A glutamate on one helix of the target, a DUF5659 domain-containing protein from Eubacteriales, offered both its side chain and its backbone to an antibody Fv. Beside it lay a largely hydrophobic surface formed by helices and neighbouring loops.

Target sequence: MDTKTTVLCGANSYTRKYYFNPAFKLLPDSVKKELQIMCVTFTESAGGQITLEFDHLGNLKFKVAADDADYLFDEIESGMLISSFQRKKRELLEEIELFYKAVILKMEL

Starting Fv, heavy and light chains: VH: QVQLVQSGAEVKKPGASVKVSCKAFGYTITKYGIHWVRQAPGQGLEWVGWISRSGGETKYAQKFQGRVTMTRDTSISTAYMELSRLRSDDTAVYYCARQVNLARFILLPVWGQGTMVTVSS VL: DIQMTQSPSSVSASVGDRVTIACRASQDIDDLLNWYQQRPGKAPQLLIYAASLLKSGVPSRFSGSGSGTDFTLTINSLQPEDFATYYCQQALAEPYTFGGGTKLEIK

Modelled complex:
Amino acid sequence: MDTKTTVLCGANSYTRKYYFNPAFKLLPDSVKKELQIMCVTFTESAGGQITLEFDHLGNLKFKVAADDADYLFDEIESGMLISSFQRKKRELLEEIELFYKAVILKMEL
Amino acid sequence: QVQLVQSGAEVKKPGASVKVSCKAFGYTITKYGIHWVRQAPGQGLEWVGWISRSGGETKYAQKFQGRVTMTRDTSISTAYMELSRLRSDDTAVYYCARQVNLARFILLPVWGQGTMVTVSS
Amino acid sequence: DIQMTQSPSSVSASVGDRVTIACRASQDIDDLLNWYQQRPGKAPQLLIYAASLLKSGVPSRFSGSGSGTDFTLTINSLQPEDFATYYCQQALAEPYTFGGGTKLEIK
Repeated sequence: MDTKTTVLCGANSYTRKYYFNPAFKLLPDSVKKELQIMCVTFTESAGGQITLEFDHLGNLKFKVAADDADYLFDEIESGMLISSFQRKKRELLEEIELFYKAVILKMEL
Repeated sequence: QVQLVQSGAEVKKPGASVKVSCKAFGYTITKYGIHWVRQAPGQGLEWVGWISRSGGETKYAQKFQGRVTMTRDTSISTAYMELSRLRSDDTAVYYCARQVNLARFILLPVWGQGTMVTVSS
Repeated sequence: DIQMTQSPSSVSASVGDRVTIACRASQDIDDLLNWYQQRPGKAPQLLIYAASLLKSGVPSRFSGSGSGTDFTLTINSLQPEDFATYYCQQALAEPYTFGGGTKLEIK
């Protein structure tokens, strides 16, 4: 908990799977769908793996990984997409952080 | 530590206007919208309207449209509700409340102490 | 506008009782419903949001349930501090209307 991260969701181009953490099942369906679209858009465009996770302070972070042998992974597209998500979805990402802090961590609003 | 502190009670005559202030402490006022809710003596809660976190959007309940204006001054962390052409049935306690969105769930976790507005001839 | 109907309008009960308060929406609001407690002379306080999620610090004797149009607030084992008026509020669309309230009185 203190030094651990908590995964929210992720997508993996190598397995073609999307993961959503069931601890967050109470998020609105529209929010879950937007998260899935974001993750899948990333892996369809840049390849590799994307994970959204909360750090020990409750801040939502994007984590990206690619297989060393994956010469098709597009590092430039990866960076551009992450920057675009953080800019265009800023309010939603902030609200999801607050959901985590209030609902999961039981912090006072 | 988050707190909303409202201006004091007002006594007004019919036809006058009132402007109630709501000062925010413990957070940045531009991060959350502010709702205004009133309660006539012995009655339930009635939603009056809302001003967005950006301050550029307002929505008012139909019965107040044309008589209410919600504004804010970010330099002093204060939101305002002004109600004009007052009638005796506008006598109520007026509350401000901070909106919070938890992944698009809208809730009002922090309320001001209320401001009594009495409209009497 | 979405109409919110609470029942009953008042309830008399004793310490230790279990009380159920109902709220009905005039249209489907999914789980977008908040519950507030208002003690006499005080501002409302948020108890429950999203129909069933307890605000931090709210005692576990409070619970909320329902979705769509029919919602329930339940208070198990009433305590003296629970005698207050309870309001539901829909959070789907402006105007964010409240129910008429349920006054819980000591018997």

Residues are numbered sequentially along each chain, not by an antibody scheme. The glutamate was target Glu95, and heavy CDR-H3 lay across it, reaching target Val31, Ile96, Leu98 and Phe99. All structures and outcomes described here came from computational prediction, and none was measured in an experiment.

## Variant 1: heavy R53K

Heavy Arg53 in CDR-H2 formed a salt bridge with target Glu94 but also sat near the positive charge of target Arg90. Replacing it with lysine left predicted affinity about where it started. Lys53 lay against target Glu91 and paired with that carboxylate instead, so one salt bridge probably stood in for another. The edit was not kept.

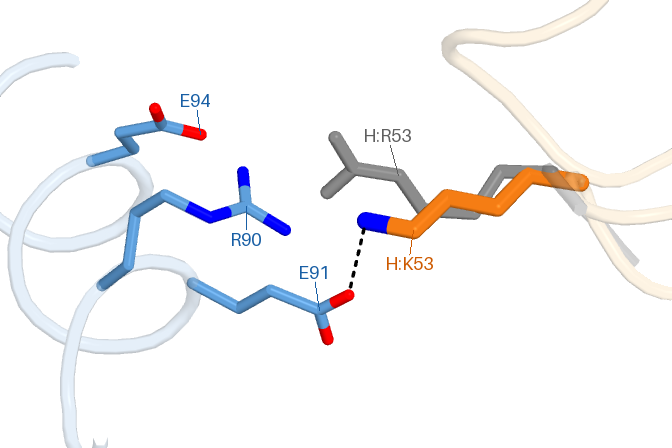
Heavy R53K near target Arg90, Glu91 and Glu94, with the old side chain in gray, the new one in orange and target residues in blue. Throughout, dashed lines are the polar contacts of just the one model drawn; only those that persist from model to model count as bonds in the text.

## Variant 2: light L32F

Light Leu32 in CDR-L1, which had no lasting contact with the target, became phenylalanine. The variant was predicted to bind better and became the best design so far. Phe32 rested against target Pro28, in the loop just before a helix. Aromatic faces pair well with proline rings, and the larger side chain probably spanned a gap that leucine had left open.

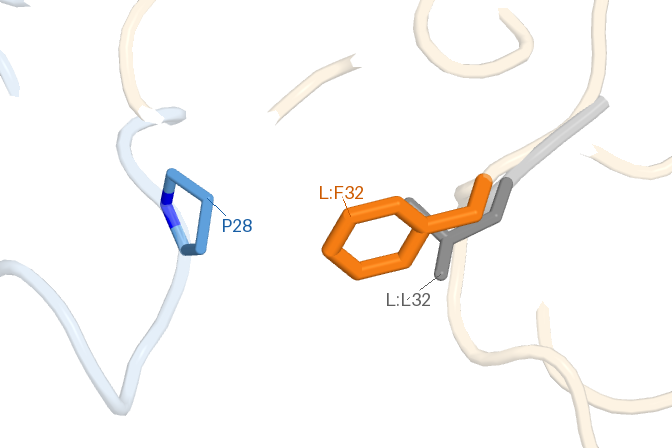
Light L32F beside target Pro28.

## Variant 3: heavy V100Y

Tyrosine replaced heavy Val100, a CDR-H3 residue that only grazed target Leu98 and Leu109. Computed binding went down, and valine stayed. Tyr100 did settle against Leu109, but the hydrogen bond from heavy Arg98 to that residue's backbone disappeared. The ring may have displaced the end of the target chain, costing more than its contact returned.

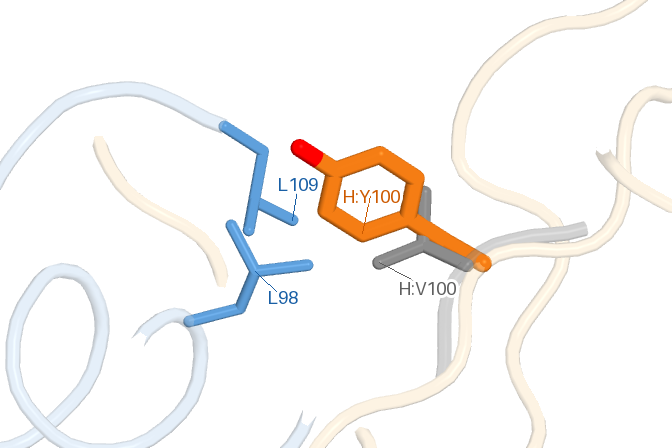
Heavy V100Y with target Leu98 and Leu109.

## Variant 4: heavy N101H/light L53T

Heavy Asn101 lay against target Glu95 and hydrogen-bonded to it, while light Leu53 in CDR-L2 covered target Leu26 and Val103. With histidine and threonine in their respective places, predicted affinity decreased sharply. His101 still touched Glu95 but made no hydrogen bond, and the shorter Thr53 retained only a faint contact with Leu26. Either loss could have been responsible, and both edits were dropped.

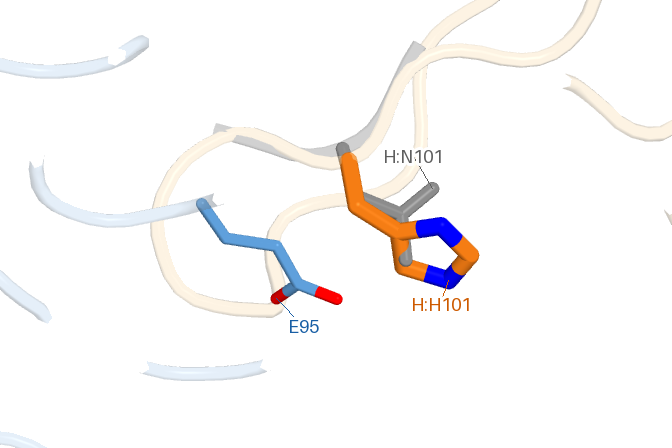
Heavy N101H beside target Glu95.

## Variant 5: heavy G56D

Heavy Gly56 in CDR-H2 made no stable contact with the target. An aspartate there was predicted to bind about as well as the best design so far. The new carboxylate found no target partner, which probably explained the indifference, and glycine was retained.

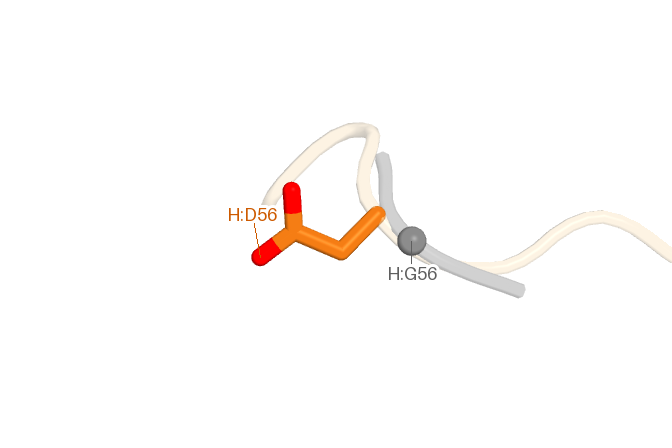
Heavy G56D, with no target residue near enough to be drawn.

## Variant 6: heavy R53K

The lysine edit recurred, now alongside light Phe32, with heavy Arg53 still bridging to target Glu94 near Arg90. Computed binding was essentially unchanged. Lys53 again paired with target Glu91, suggesting that this stretch of helix could accommodate either cation. Arginine remained.

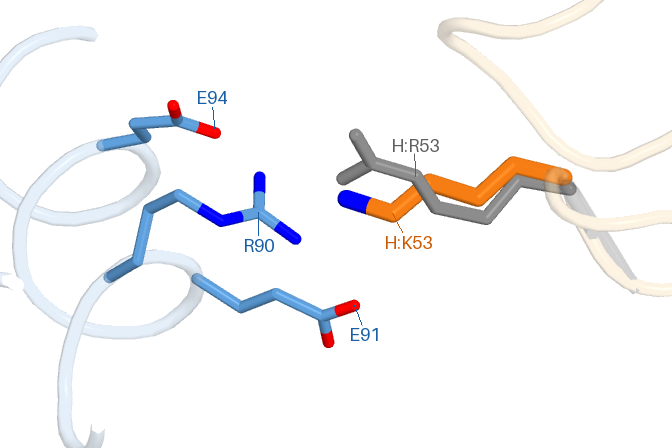
Heavy R53K among target Arg90, Glu91 and Glu94.

## Variant 7: light L92D

Light Leu92 in CDR-L3, which did not engage the target, was changed to aspartate. Predicted affinity held level, and the edit was not carried forward. Asp92 also stayed clear of the target, so even a switch from hydrocarbon to negative charge apparently mattered little here.

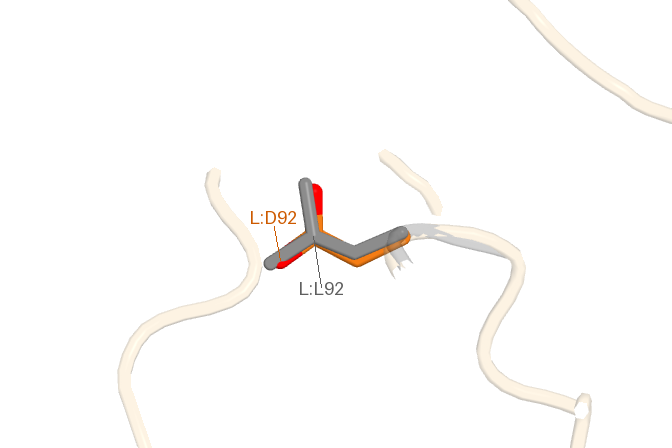
Light L92D, with no target residue within drawing distance.

## Variant 8: heavy A103W/F105L

Heavy Ala103 nestled against target Ile96 and Phe99 and shared a main-chain hydrogen bond with Glu95. Heavy Phe105 leaned on target Pro28 and Phe99. Changing the alanine to tryptophan and the phenylalanine to leucine was predicted to impair binding severely, and neither edit was kept. The variant could not be placed reliably on the target, so its contacts were unknown. An indole plausibly did not fit where a methyl group had been, although the loss of the ring at position 105 may also have contributed.

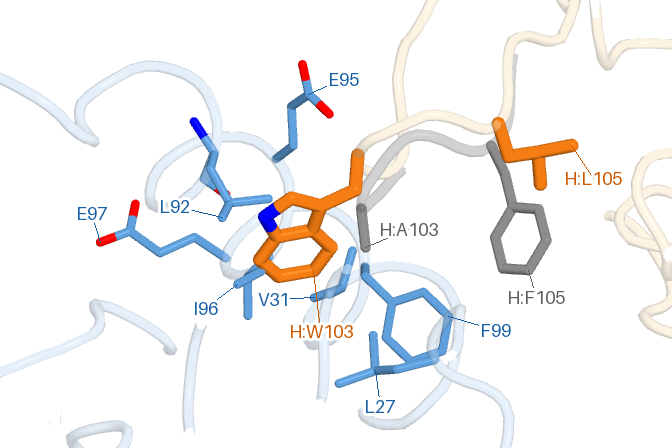
Heavy A103W/F105L laid onto the earlier design's pose, with target residues including Val31, Glu95, Ile96 and Phe99.

## Variant 9: light Y49E

Light Tyr49, a framework residue resting on target Val103, became glutamate. This variant was predicted to bind worse and was set aside. Glu49 only brushed target Val103 and Leu109, although light Ser56 regained a hydrogen bond to the backbone of target Lys106 that the starting design had made. A carboxylate was probably a poor substitute for an aromatic ring against these nonpolar side chains.

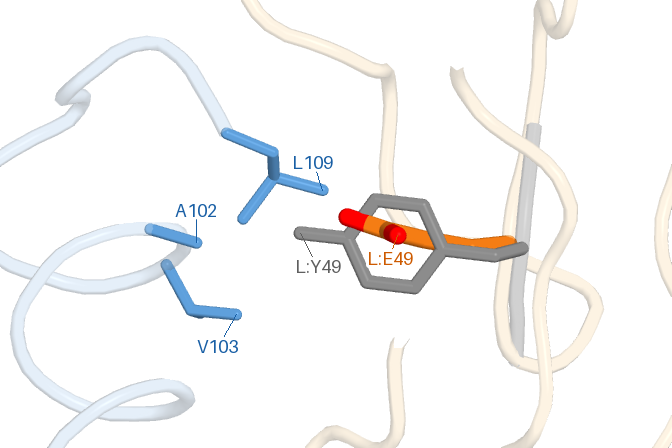
Light Y49E with target Ala102, Val103 and Leu109.

## Variant 10: heavy F105Y/P109D

These edits added a hydroxyl to heavy Phe105, the ring on target Pro28 and Phe99, and put aspartate in place of heavy Pro109, which touched target Leu109. Computed binding scarcely moved, and the pair was not adopted.

Tyr105 preserved the ring contacts and hydrogen-bonded to the backbone of target Leu26, whereas Asp109 lost touch with the target. Elsewhere, heavy Arg53 moved away from target Arg90 and gained a salt bridge with Glu95, while heavy Asn101 lost its hydrogen bond to that glutamate. Gains and losses may have cancelled.

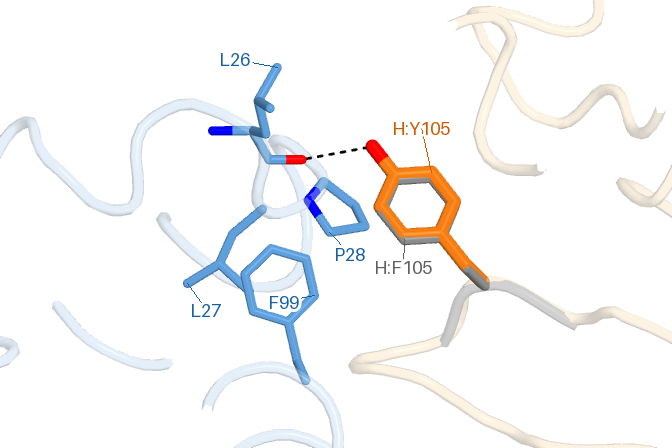
Heavy F105Y with target Leu26, Leu27, Pro28 and Phe99.

## Variant 11: heavy A103H

Histidine replaced heavy Ala103, whose methyl group met target Ile96 and Phe99 and whose backbone bonded to that of Glu95. Predicted affinity decreased steeply, and alanine was retained. No dependable binding geometry emerged, but this time the effect belonged to a single edit. Together with variant 8, it suggested that the close approach of the two backbones left too little room for a bulky side chain.

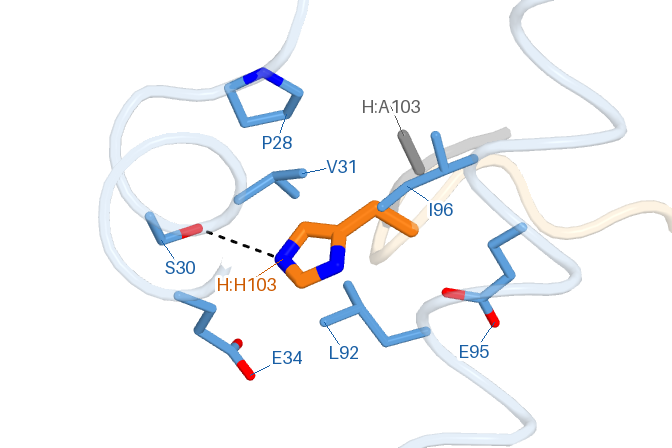
Heavy A103H with target residues including Val31, Leu92, Glu95 and Ile96.

## Variant 12: heavy E57D

Heavy Glu57 in CDR-H2, which lacked a regular partner on the target, was shortened to aspartate. The edit was predicted neither to improve nor to impair binding appreciably and was not kept. Asp57 carried the same charge and remained equally unengaged, so the target probably met much the same surface.

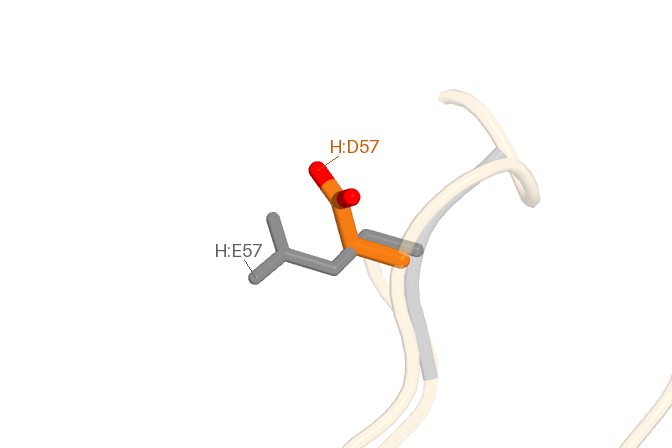
Heavy E57D, with no target residue close enough to appear.

## Variant 13: heavy I29F/F105Y

Phenylalanine replaced heavy Ile29, a CDR-H1 residue outside the interface, and tyrosine again replaced heavy Phe105 over target Pro28 and Phe99. Predicted affinity stayed about the same, leaving the best design so far in place. Phe29 made no lasting target contact, while Tyr105 kept the ring contacts and bonded to the backbone of target Leu26. That bond may only have repaid the cost of removing water from the hydroxyl, or the other edit may have masked a benefit.

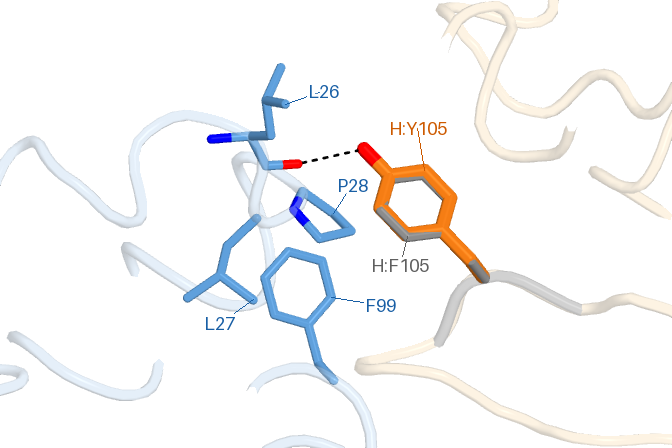
Heavy F105Y beside target Leu26, Leu27, Pro28 and Phe99.

## Variant 14: heavy R53W/V100W

Tryptophans replaced heavy Arg53, the salt-bridge partner of target Glu94, and heavy Val100, which skimmed target Leu98 and Leu109. Computed binding went down, and both edits were discarded. Trp53 found no stable contact, though heavy Lys31 took over the pairing with Glu94. Trp100 lay against Leu109, and heavy Arg98 lost its hydrogen bond to that residue's backbone. The resemblance to variant 3 pointed toward bulk at position 100, but a cost from removing the arginine could not be excluded.

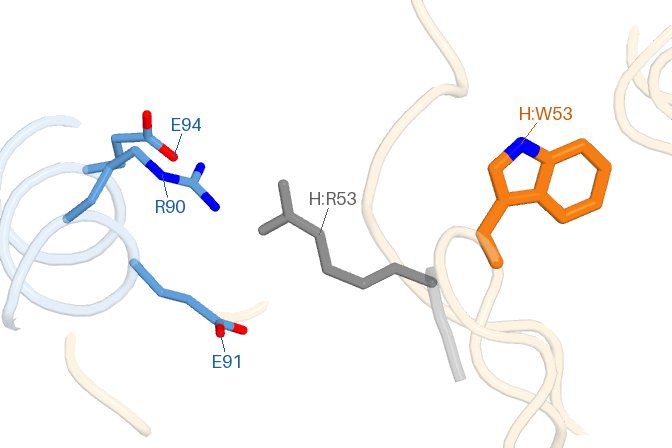
Heavy R53W near target Arg90, Glu91 and Glu94.

## Variant 15: heavy F105Y/light D31L

Heavy Phe105, on target Pro28 and Phe99, became tyrosine, and light Asp31, a CDR-L1 residue at the fringe of target Leu26, became leucine. Predicted affinity increased, making this the best design so far. Tyr105 added its hydrogen bond to the Leu26 backbone while keeping the ring contacts. Leu31 touched Leu26 only lightly, as aspartate had, and light Asp30 came near the like charge of target Asp29.

The contacts did not fully explain the gain. Removing a carboxylate from beside a hydrophobic residue may have helped, since Tyr105 had brought no net gain in other pairings. Light D31L was never tested alone, however, so the credit belonged to the pair.

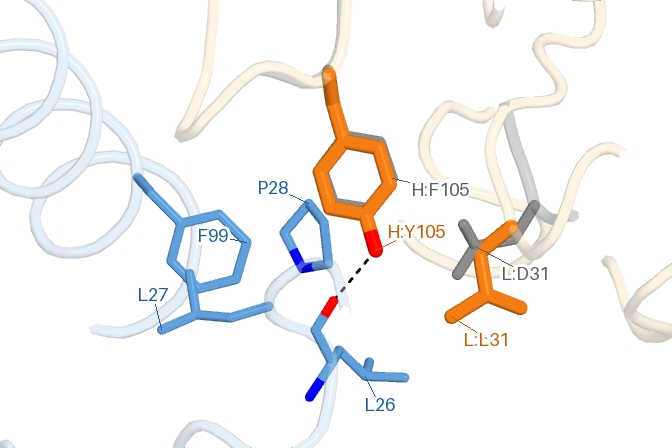
Heavy F105Y/light D31L with target Leu26, Leu27, Pro28 and Phe99.

## Variant 16: heavy P109D

Heavy Pro109, lying against target Leu109, was changed to aspartate, this time as the only edit. Computed binding remained comparable, and proline stayed. Asp109 maintained the contact with Leu109, while heavy Asn101 lost its hydrogen bond to target Glu95 and heavy Leu102 drew away from target Ala102. The contacts did not show why these losses cost so little.

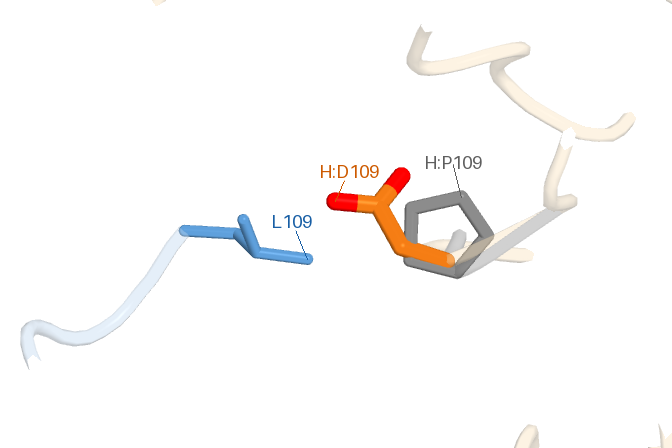
Heavy P109D beside target Leu109.

## The final design

The best design overall was variant 15, which carried heavy F105Y/light D31L/light L32F. It was predicted to bind far better than the starting Fv, and its interface was modelled with confidence.

Final Fv: VH: QVQLVQSGAEVKKPGASVKVSCKAFGYTITKYGIHWVRQAPGQGLEWVGWISRSGGETKYAQKFQGRVTMTRDTSISTAYMELSRLRSDDTAVYYCARQVNLARYILLPVWGQGTMVTVSS VL: DIQMTQSPSSVSASVGDRVTIACRASQDIDLFLNWYQQRPGKAPQLLIYAASLLKSGVPSRFSGSGSGTDFTLTINSLQPEDFATYYCQQALAEPYTFGGGTKLEIK

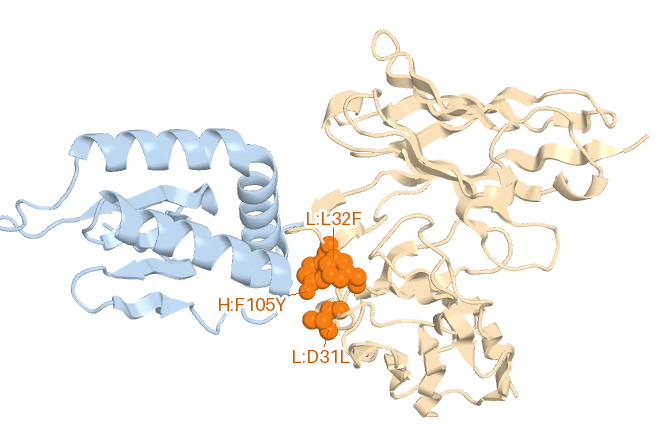
The whole final complex, with the target in pale blue, the binder in pale orange and the side chains that differ from the start as orange spheres.

## What the predictions favored

The modelled interface centred on heavy CDR-H3. Its Leu102 supplied a nonpolar side chain for target Leu98, Phe99, Ala102 and Leu109, and its Arg104 lay along target Val31 and Leu92 while pairing with Glu34, although neither position was varied. The predictions favored a small residue at heavy 103, where the backbone met target Glu95. Heavy Asn101 hydrogen-bonded to the same glutamate, but variants 10 and 16 lost that bond without a clear penalty. At heavy 105, either phenylalanine or tyrosine covered target Pro28 and Phe99.

Around this core, the predictions favored a hydrophobic light-chain rim: phenylalanine at 32 for target Pro28, tyrosine at 49 for target Val103 and, on the evidence of paired edits only, leucines at 31 and 53 near target Leu26. Heavy 53 accepted arginine or lysine, heavy 109 tolerated aspartate, and acidic edits outside the interface offered no computed gain.

The predictions argued most strongly against bulk at heavy 103 and the combination heavy N101H/light L53T. They also disfavored large aromatic residues at heavy 100 and a negative charge in place of the ring at light 49.